# Editing a nanobody against a Paenibacillus DUF3888 protein

Target, a DUF3888 domain-containing protein from Paenibacillus: MIRKTIAIIFFGLLLLTPTTSAAPSEENEYSEALLTSLNPAIQNALAGYYGKPILYTEPKILMIERLHKGHLSFNVTVQVKTSVGLHNSRFGKETMTIIVTHDSQFVQKFHHEDQK

Starting nanobody: QVQLVESGGGLVQAGGSLRLSCAASGRTISTYVMGWFRQAQGKEREFVATISPSGDNTYYTNSVKGRFTISRDDATNTVYLQMNSLKPEDTAIYYCAAAPSGAYGLSVDEDGYDYWGQGTQVTVSS

Backbone model:
């Protein structure tokens, strides 16, 4: 869990320091910002699986793993919901792993589950 | 609720240009995926173009690539379709559409869109 109290370390004199723990809405903002930055990779993976651009909802991060000690490269597991077919009658749960580096986002794995 | 009203249609000679506008009201559309569809006489409605909320991602049906440009102006709550090099085959009623709130990505399927305008007629004469 990333906490917003990191700024306390830099200033030392803040008598009105924020709480030592991040509020749930702040963690939600970090996740939403990361998911927003991953939209192109998610869209590309879905289009590859479905053969066309489709919409998705409810993106969430299931896991983040650093790939190599001392490097800024990560394996991010994302899950989204999709609906397709006549009148959007078929629902999917799509889980993908995205390798995130300095200058690239590359979907390594993709798993589709039908939902009812 | 989002209400969409298209304008800018009309009669134009082949090779000409038109700009369609889609004015939205009821809600701001800045977070919506938007699209343009068209329906020619006796045919099913078909996808033309779609644009992401940011405007950074667009997608076009093959027959209009290089000739049509979708854009958005969130300050005026309006989506545009610039149509250049028009052909008689582009003759149709053009519809503006908005995806559900909270959706991401793009969509070429009309079932991905919840809100629709009334349409504006474009007629391209030879």

The site comprises target loop residues between Lys52 and Pro59, a second loop bearing His87 and Asn88, and helical residues Asn39 and Gln43. The nanobody engages mainly through CDR3, whose backbone hydrogen-bonds to that of target Ile54, Leu55 and Tyr56.

All structures and outcomes here are computed, not measured, so real binding may differ. Numbering is sequential along each chain. Every edit is made to the working design, the best nanobody so far.

## Ala103→Leu, Leu106→Trp

Problem: What follows from enlarging these CDR3 residues?

Solution: The modelled interaction gets much weaker. Ala103 had rested against target Leu55, with Leu106 bonded to the target backbone; now no reliable placement emerges. Crowding at 103 is one possible cause.

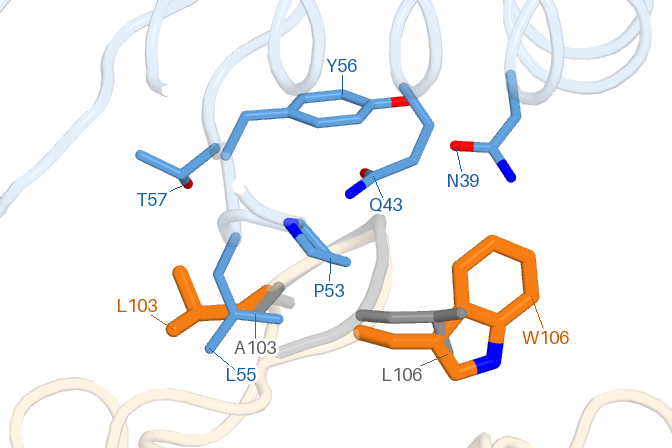
Leu106→Trp and Ala103→Leu, old side chains gray and new orange, with target Gln43, Leu55 and Thr57 in blue. Each close-up shows one of several predicted models, with close polar atoms joined by dashes; only those that persist from model to model count as bonds in the text.

## Val108→Ile, Gly112→Asp, Asp114→Ala

Problem: How do these edits late in CDR3 fare?

Solution: The modelled interaction gets stronger, and all three carry forward. Gly112 hardly reached the target, whereas Asp112 meets target Leu55 and hydrogen-bonds to Asn88, plausibly outweighing binder Asp109's lost salt bridge to target Lys52. Ile108 keeps valine's contacts, and position 114 makes no lasting ones.

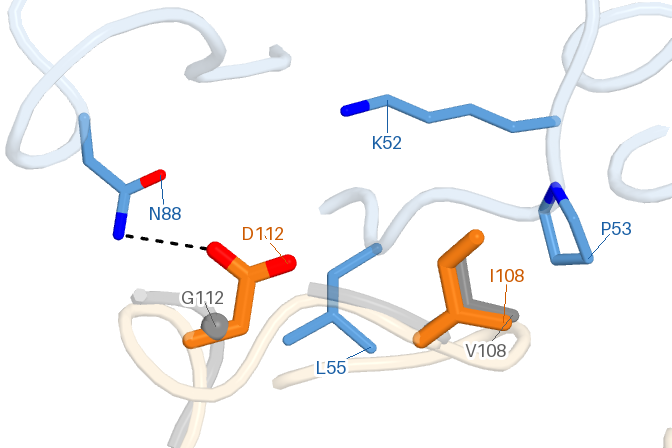
Val108→Ile and Gly112→Asp with target Lys52, Pro53, Leu55 and Asn88.

## Tyr104→Lys, Ser107→Val, Asp112→Phe

Problem: What does rearranging CDR3's charged and hydrophobic groups do?

Solution: It greatly weakens the modelled interaction, leaving the docking uncertain. Tyr104 had lain against target Tyr56 and Pro59, which probably suit a ring better than charged lysine. The other edits both replace neighbours of target Leu55.

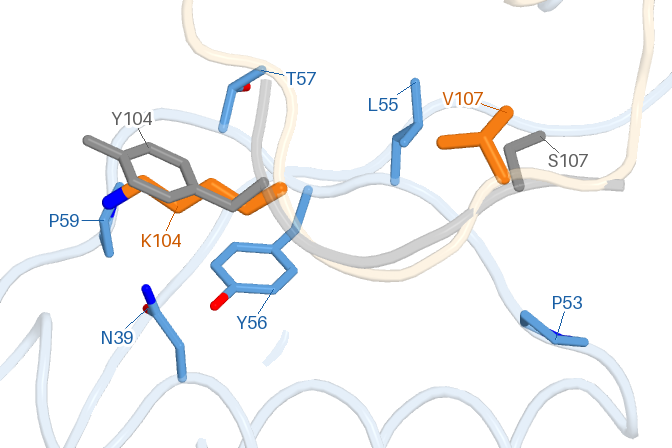
Tyr104→Lys and Ser107→Val, overlaid on the earlier pose, with target Leu55, Tyr56 and Pro59.

## Tyr59→His, Gly102→Asp, Tyr104→Phe, Ile108→Tyr

Problem: What comes of these ring swaps and an added acid?

Solution: A weaker modelled interaction results. In CDR2, His59 loses tyrosine's contact with target Pro53, while binder Leu106 loses its backbone bond to target Leu55. Those losses may outweigh binder Asp111's renewed bond to target His87; the edited CDR3 positions keep their partners.

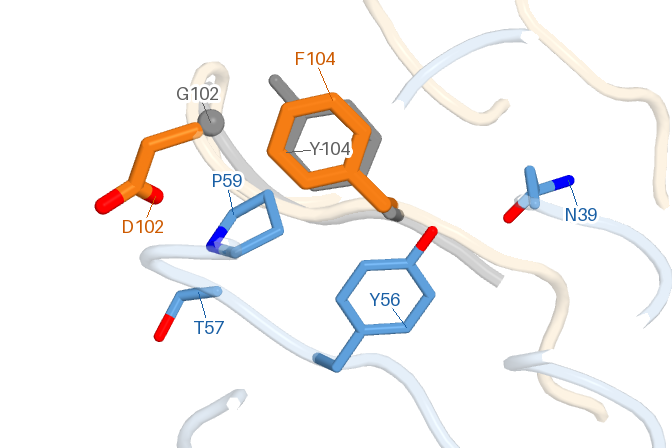
Tyr104→Phe and Gly102→Asp with target Tyr56, Thr57 and Pro59.

## Val33→Ile, Tyr59→Asn, Leu106→Phe, Asp112→Glu

Problem: What happens when every CDR changes?

Solution: The modelled interaction weakens sharply, with no dependable pose. All four original residues contacted the target's Pro53–Leu55 stretch, so no single edit can be blamed.

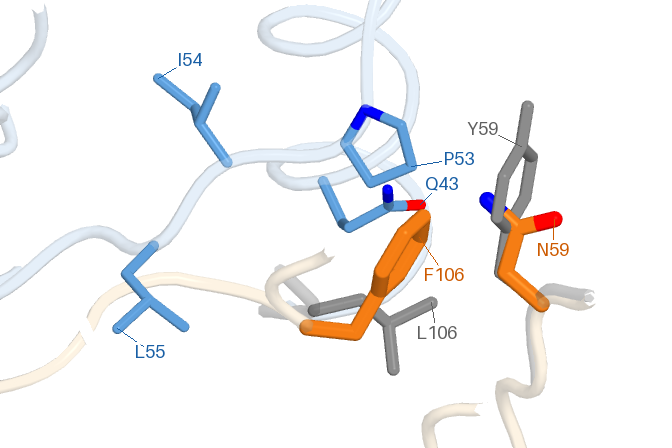
Leu106→Phe and Tyr59→Asn, overlaid on the earlier pose, with target Gln43, Pro53 and Leu55.

## Ser52→Gly, Leu106→Tyr

Problem: How does a CDR2 glycine combine with a CDR3 tyrosine?

Solution: This candidate strengthens the modelled interaction and becomes the working design. Tyr106 lies against target Gln43 and Pro53, keeping the backbone bond to Ile54 but not Leu55. Binder Val33 and Tyr59 lose their packing. The ring's added surface may help, or Gly52, without lasting contacts, may act indirectly.

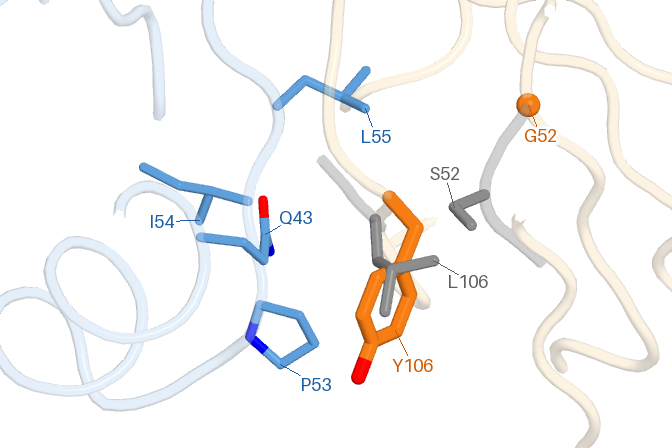
Leu106→Tyr and Ser52→Gly with target Gln43, Pro53 and Ile54.

## Gly55→Val, Asp56→Asn, Tyr104→Phe, Tyr106→Leu

Problem: What if two CDR3 tyrosines are replaced alongside CDR2 edits?

Solution: The modelled interaction grows stronger, and all four edits are kept. Leu106 touches target Gln43 and restores the backbone bond to Leu55. Binder Val33 and Tyr59 pack again, and Asp111 regains its bond to target His87. Phe104 keeps tyrosine's contacts, suggesting the hydroxyl is dispensable. Neither edited CDR2 residue contacts the target steadily.

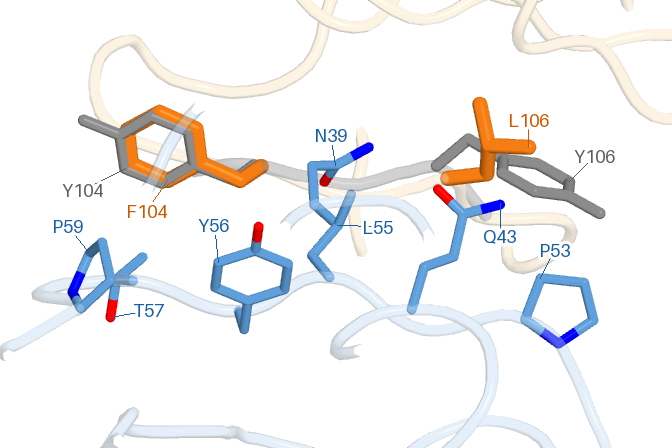
Tyr104→Phe and Tyr106→Leu with target Gln43, Leu55, Tyr56 and Pro59.

## Val33→Tyr, Ser107→Tyr

Problem: How do tyrosines fare around target Leu55?

Solution: The modelled interaction becomes far weaker. Tyr107 still meets target Leu55, but CDR1's Tyr33 does not. Binder Asn57 and Leu106 lose target Gln43, and binder Tyr59 loses target Pro53. Binder Asp109 and Asp111 gain contacts with target Lys52, suggesting the bulky rings shift the nanobody.

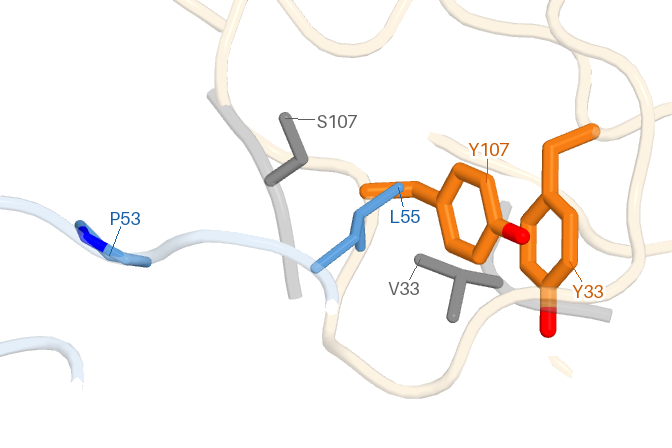
Ser107→Tyr and Val33→Tyr with target Pro53 and Leu55.

## Gly102→Asp, Ala103→Glu, Ile108→Val, Asp111→Glu

Problem: What does a more acidic CDR3 bring?

Solution: The modelled interaction gets weaker. Glu103 additionally reaches target Thr57 and Asp102 stays peripheral, but the shorter Val108 loses target Lys52 and Glu111 loses the bond to target Asn88. Charge beside the target's hydrophobic Leu55 may also be costly.

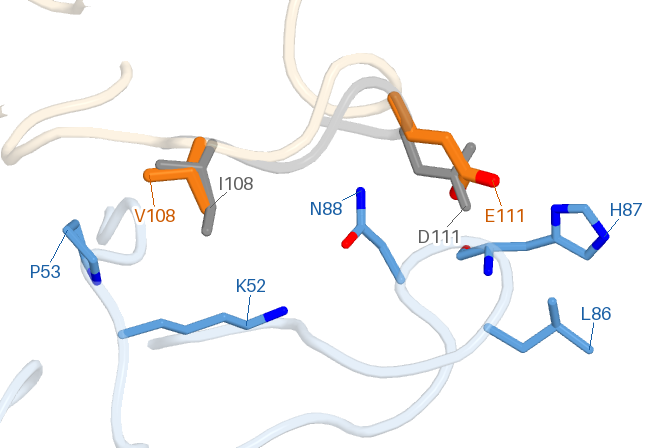
Asp111→Glu and Ile108→Val with target Lys52, Pro53, His87 and Asn88.

## Ala103→Thr, Phe104→Met, Gly105→Thr

Problem: How do these consecutive CDR3 edits fare?

Solution: They leave the modelled interaction much weaker and the pose unresolved. Methionine removes the ring beside target Tyr56 and Pro59. Gly105 had skimmed the target's helix and loop, where a branched side chain may not fit.

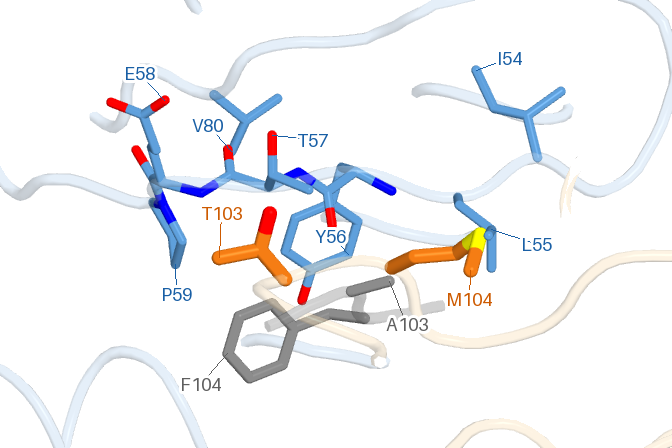
Phe104→Met and Ala103→Thr, overlaid on the earlier pose, with target Leu55, Tyr56 and Pro59.

## Phe104→Met, Ser107→Gln, Asp109→Gly

Problem: What do more flexible CDR3 residues do?

Solution: The modelled interaction weakens greatly, and placement is unreliable. Asp109 only grazed target Lys52, so losing the ring or lengthening the serine beside target Leu55 seems the likelier cause.

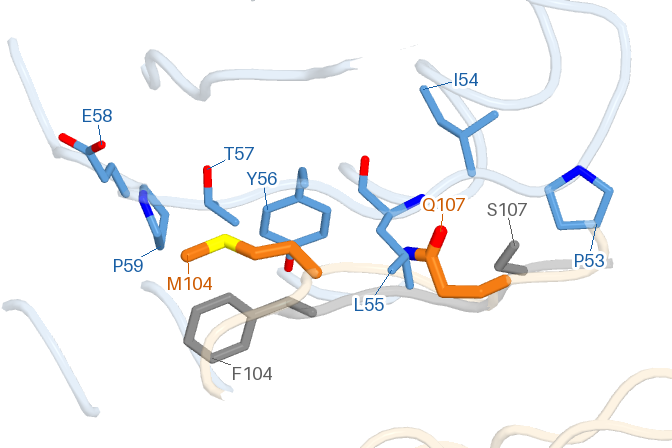
Phe104→Met and Ser107→Gln, overlaid on the earlier pose, with target Leu55, Tyr56 and Pro59.

## Asn57→Gln, Phe104→Leu, Gly105→Ile, Asp111→Gly

Problem: What if the interface's centre and edges change together?

Solution: A far weaker modelled interaction follows, without a trustworthy pose. Asn57 had hydrogen-bonded to target Gln43, and Asp111 to target His87 and Asn88. Disturbing these bonds, removing the ring at 104 or crowding 105 could each contribute.

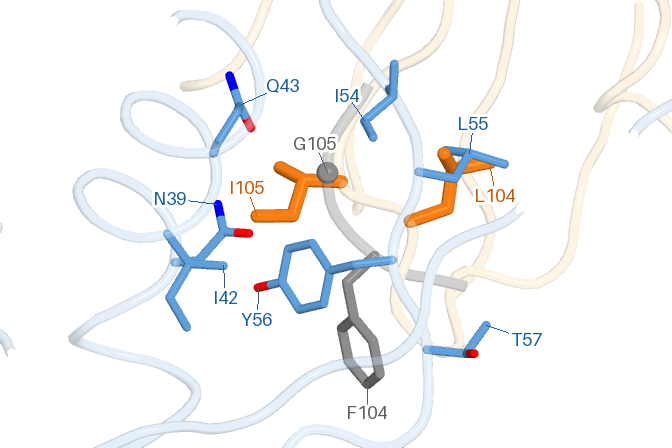
Phe104→Leu and Gly105→Ile, overlaid on the earlier pose, with target Asn39, Gln43 and Tyr56.

## Leu106→Pro, Asp109→Phe

Problem: How does CDR3 respond to proline and phenylalanine?

Solution: The modelled interaction gets much weaker, and no clear docking emerges. Leu106 had paired with the backbone of target Ile54 and Leu55. Proline lacks an amide hydrogen and probably disrupts that pairing, though Phe109 may contribute.

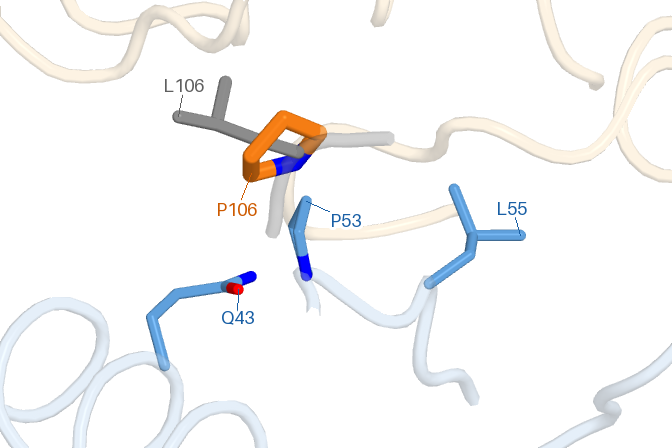
Leu106→Pro with target Gln43, Pro53 and Leu55.

## Gly102→Ala, Phe104→Asn, Leu106→Tyr

Problem: What happens with a ring at 106 instead of 104?

Solution: This candidate's modelled interaction is far weaker. Asn104 adds a hydrogen bond to target Tyr56 but loses Pro59. Tyr106 touches target Pro53 but lacks leucine's backbone bonds, binder Tyr59 loses its packing, and Ala102 stays marginal. The new polar bond apparently cannot compensate.

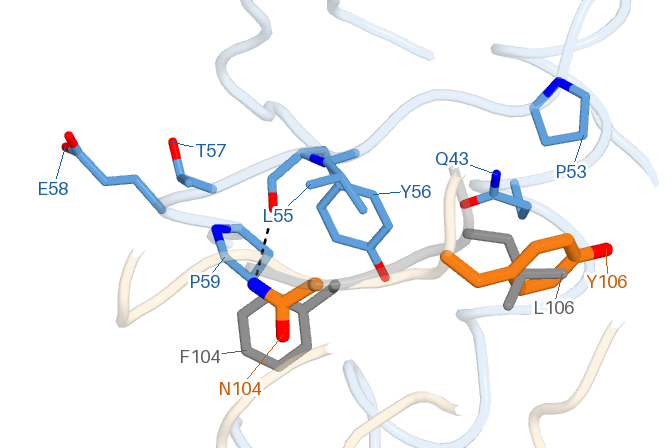
Phe104→Asn and Leu106→Tyr with target Gln43, Pro53, Tyr56 and Pro59.

## Tyr59→Val, Leu106→Phe, Asp111→Gly, Asp112→Thr

Problem: What comes of replacing adjacent aspartates and two packing residues?

Solution: The modelled interaction weakens steeply, leaving the placement in doubt. Both aspartates had bonded to target Asn88, and binder Tyr59 had covered target Pro53, so the hold on both target loops may suffer.

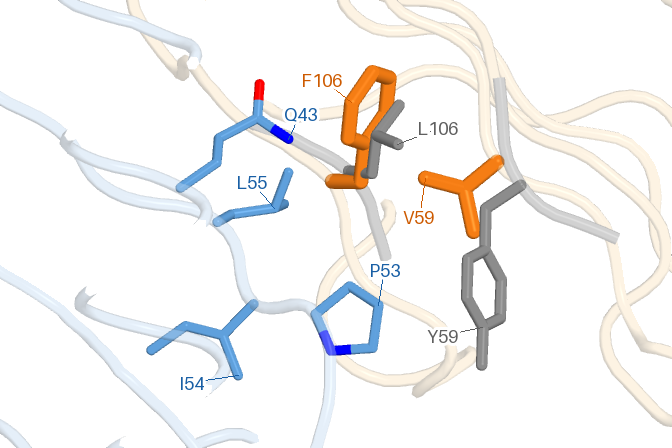
Leu106→Phe and Tyr59→Val with target Gln43, Pro53 and Leu55.

## Leu106→Met, Ser107→Val, Asp109→Trp, Asp112→Ser

Problem: How does a less acidic, more hydrophobic CDR3 fare?

Solution: Its modelled interaction is much weaker, with no settled pose. Leu106, Ser107 and Asp112 had all contacted target Leu55, so the fit there is plausibly disturbed.

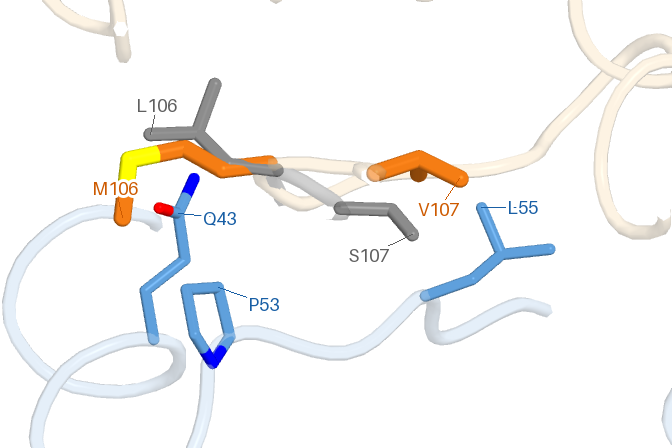
Leu106→Met and Ser107→Val with target Gln43, Pro53 and Leu55.

## Phe104→Leu, Ser107→Asp, Ile108→Arg

Problem: What do a leucine and two charges do in CDR3?

Solution: They make the modelled interaction far weaker and the docking uncertain. Besides removing the ring, the edits would put an acid against target Leu55 and a positive charge beside target Lys52, both probably unfavorable.

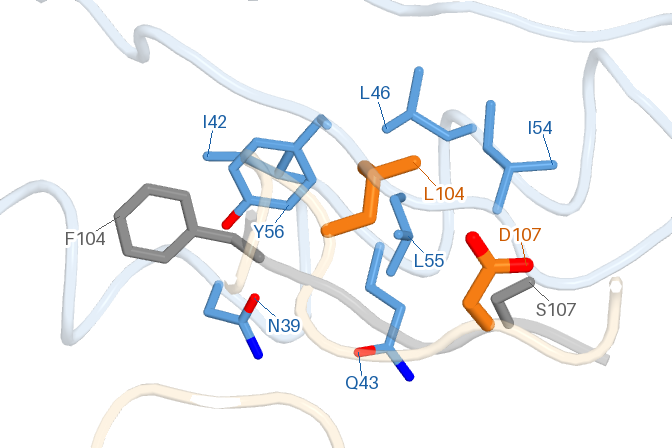
Phe104→Leu and Ser107→Asp, overlaid on the earlier pose, with target Asn39, Leu55 and Tyr56.

## Val33→Pro, Ala103→Val, Phe104→Tyr

Problem: What if tyrosine returns while two neighbours of target Leu55 change?

Solution: The modelled interaction weakens. The edited positions keep their contacts, and Val103 adds target Thr57. However, binder Leu106 loses target Gln43, and binder Asp111 loses target His87 and Asn88. The contacts do not reveal which edit causes these losses.

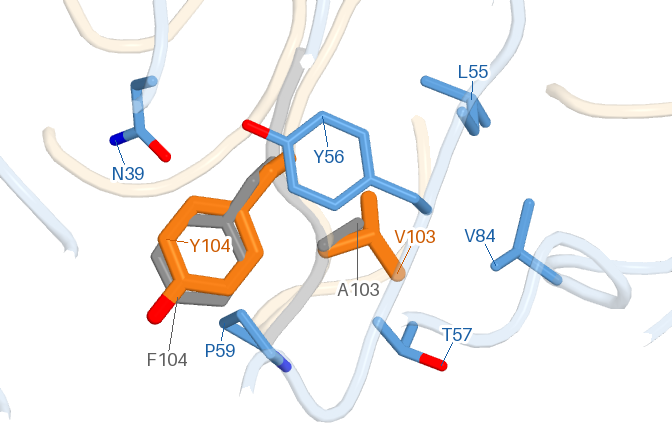
Phe104→Tyr and Ala103→Val with target Leu55, Tyr56, Thr57 and Pro59.

## The final design

The best design overall is the seventh candidate, whose modelled interaction is far stronger than the starting nanobody's, with a confidently predicted interface. It carries Ser52→Gly, Gly55→Val, Asp56→Asn, Tyr104→Phe, Val108→Ile, Gly112→Asp and Asp114→Ala.

Final nanobody: QVQLVESGGGLVQAGGSLRLSCAASGRTISTYVMGWFRQAQGKEREFVATIGPSVNNTYYTNSVKGRFTISRDDATNTVYLQMNSLKPEDTAIYYCAAAPSGAFGLSIDEDDYAYWGQGTQVTVSS

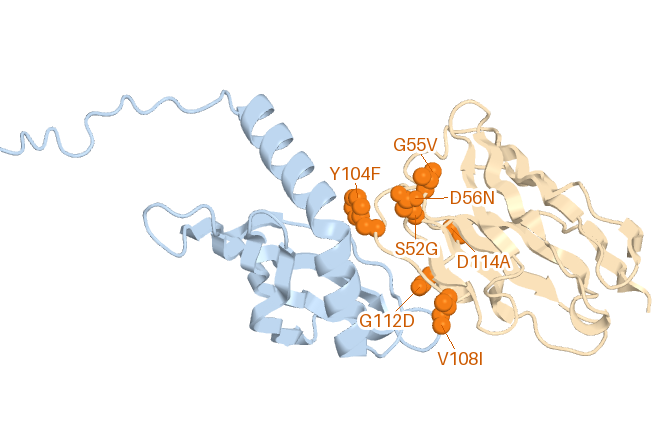
The final complex, target pale blue and binder pale orange, with side chains that differ from the start as orange spheres.

## What this target wants

Edits always come in groups here, so preferences at single positions are inferences. The predictions favor a CDR3 whose residues 104 and 106 pair with the backbone of target Ile54–Tyr56. They favor phenylalanine or tyrosine at 104, against target Tyr56 and Pro59, and leucine at 106, where tyrosine's effect depends on context.

Around target Leu55, they favor compact binder residues: Val33, Ala103 and Ser107. Binder Tyr59 and Ile108 supply nonpolar surface for target Pro53. Polar residues secure the edges, with binder Asn57 bonding to target Gln43, and binder Asp111 and Asp112 to the target's His87–Asn88 loop.

The predictions disfavor candidates that remove the ring at 104, put proline at 106, enlarge Ala103, Gly105 or Ser107, or replace the aspartates at 111 and 112.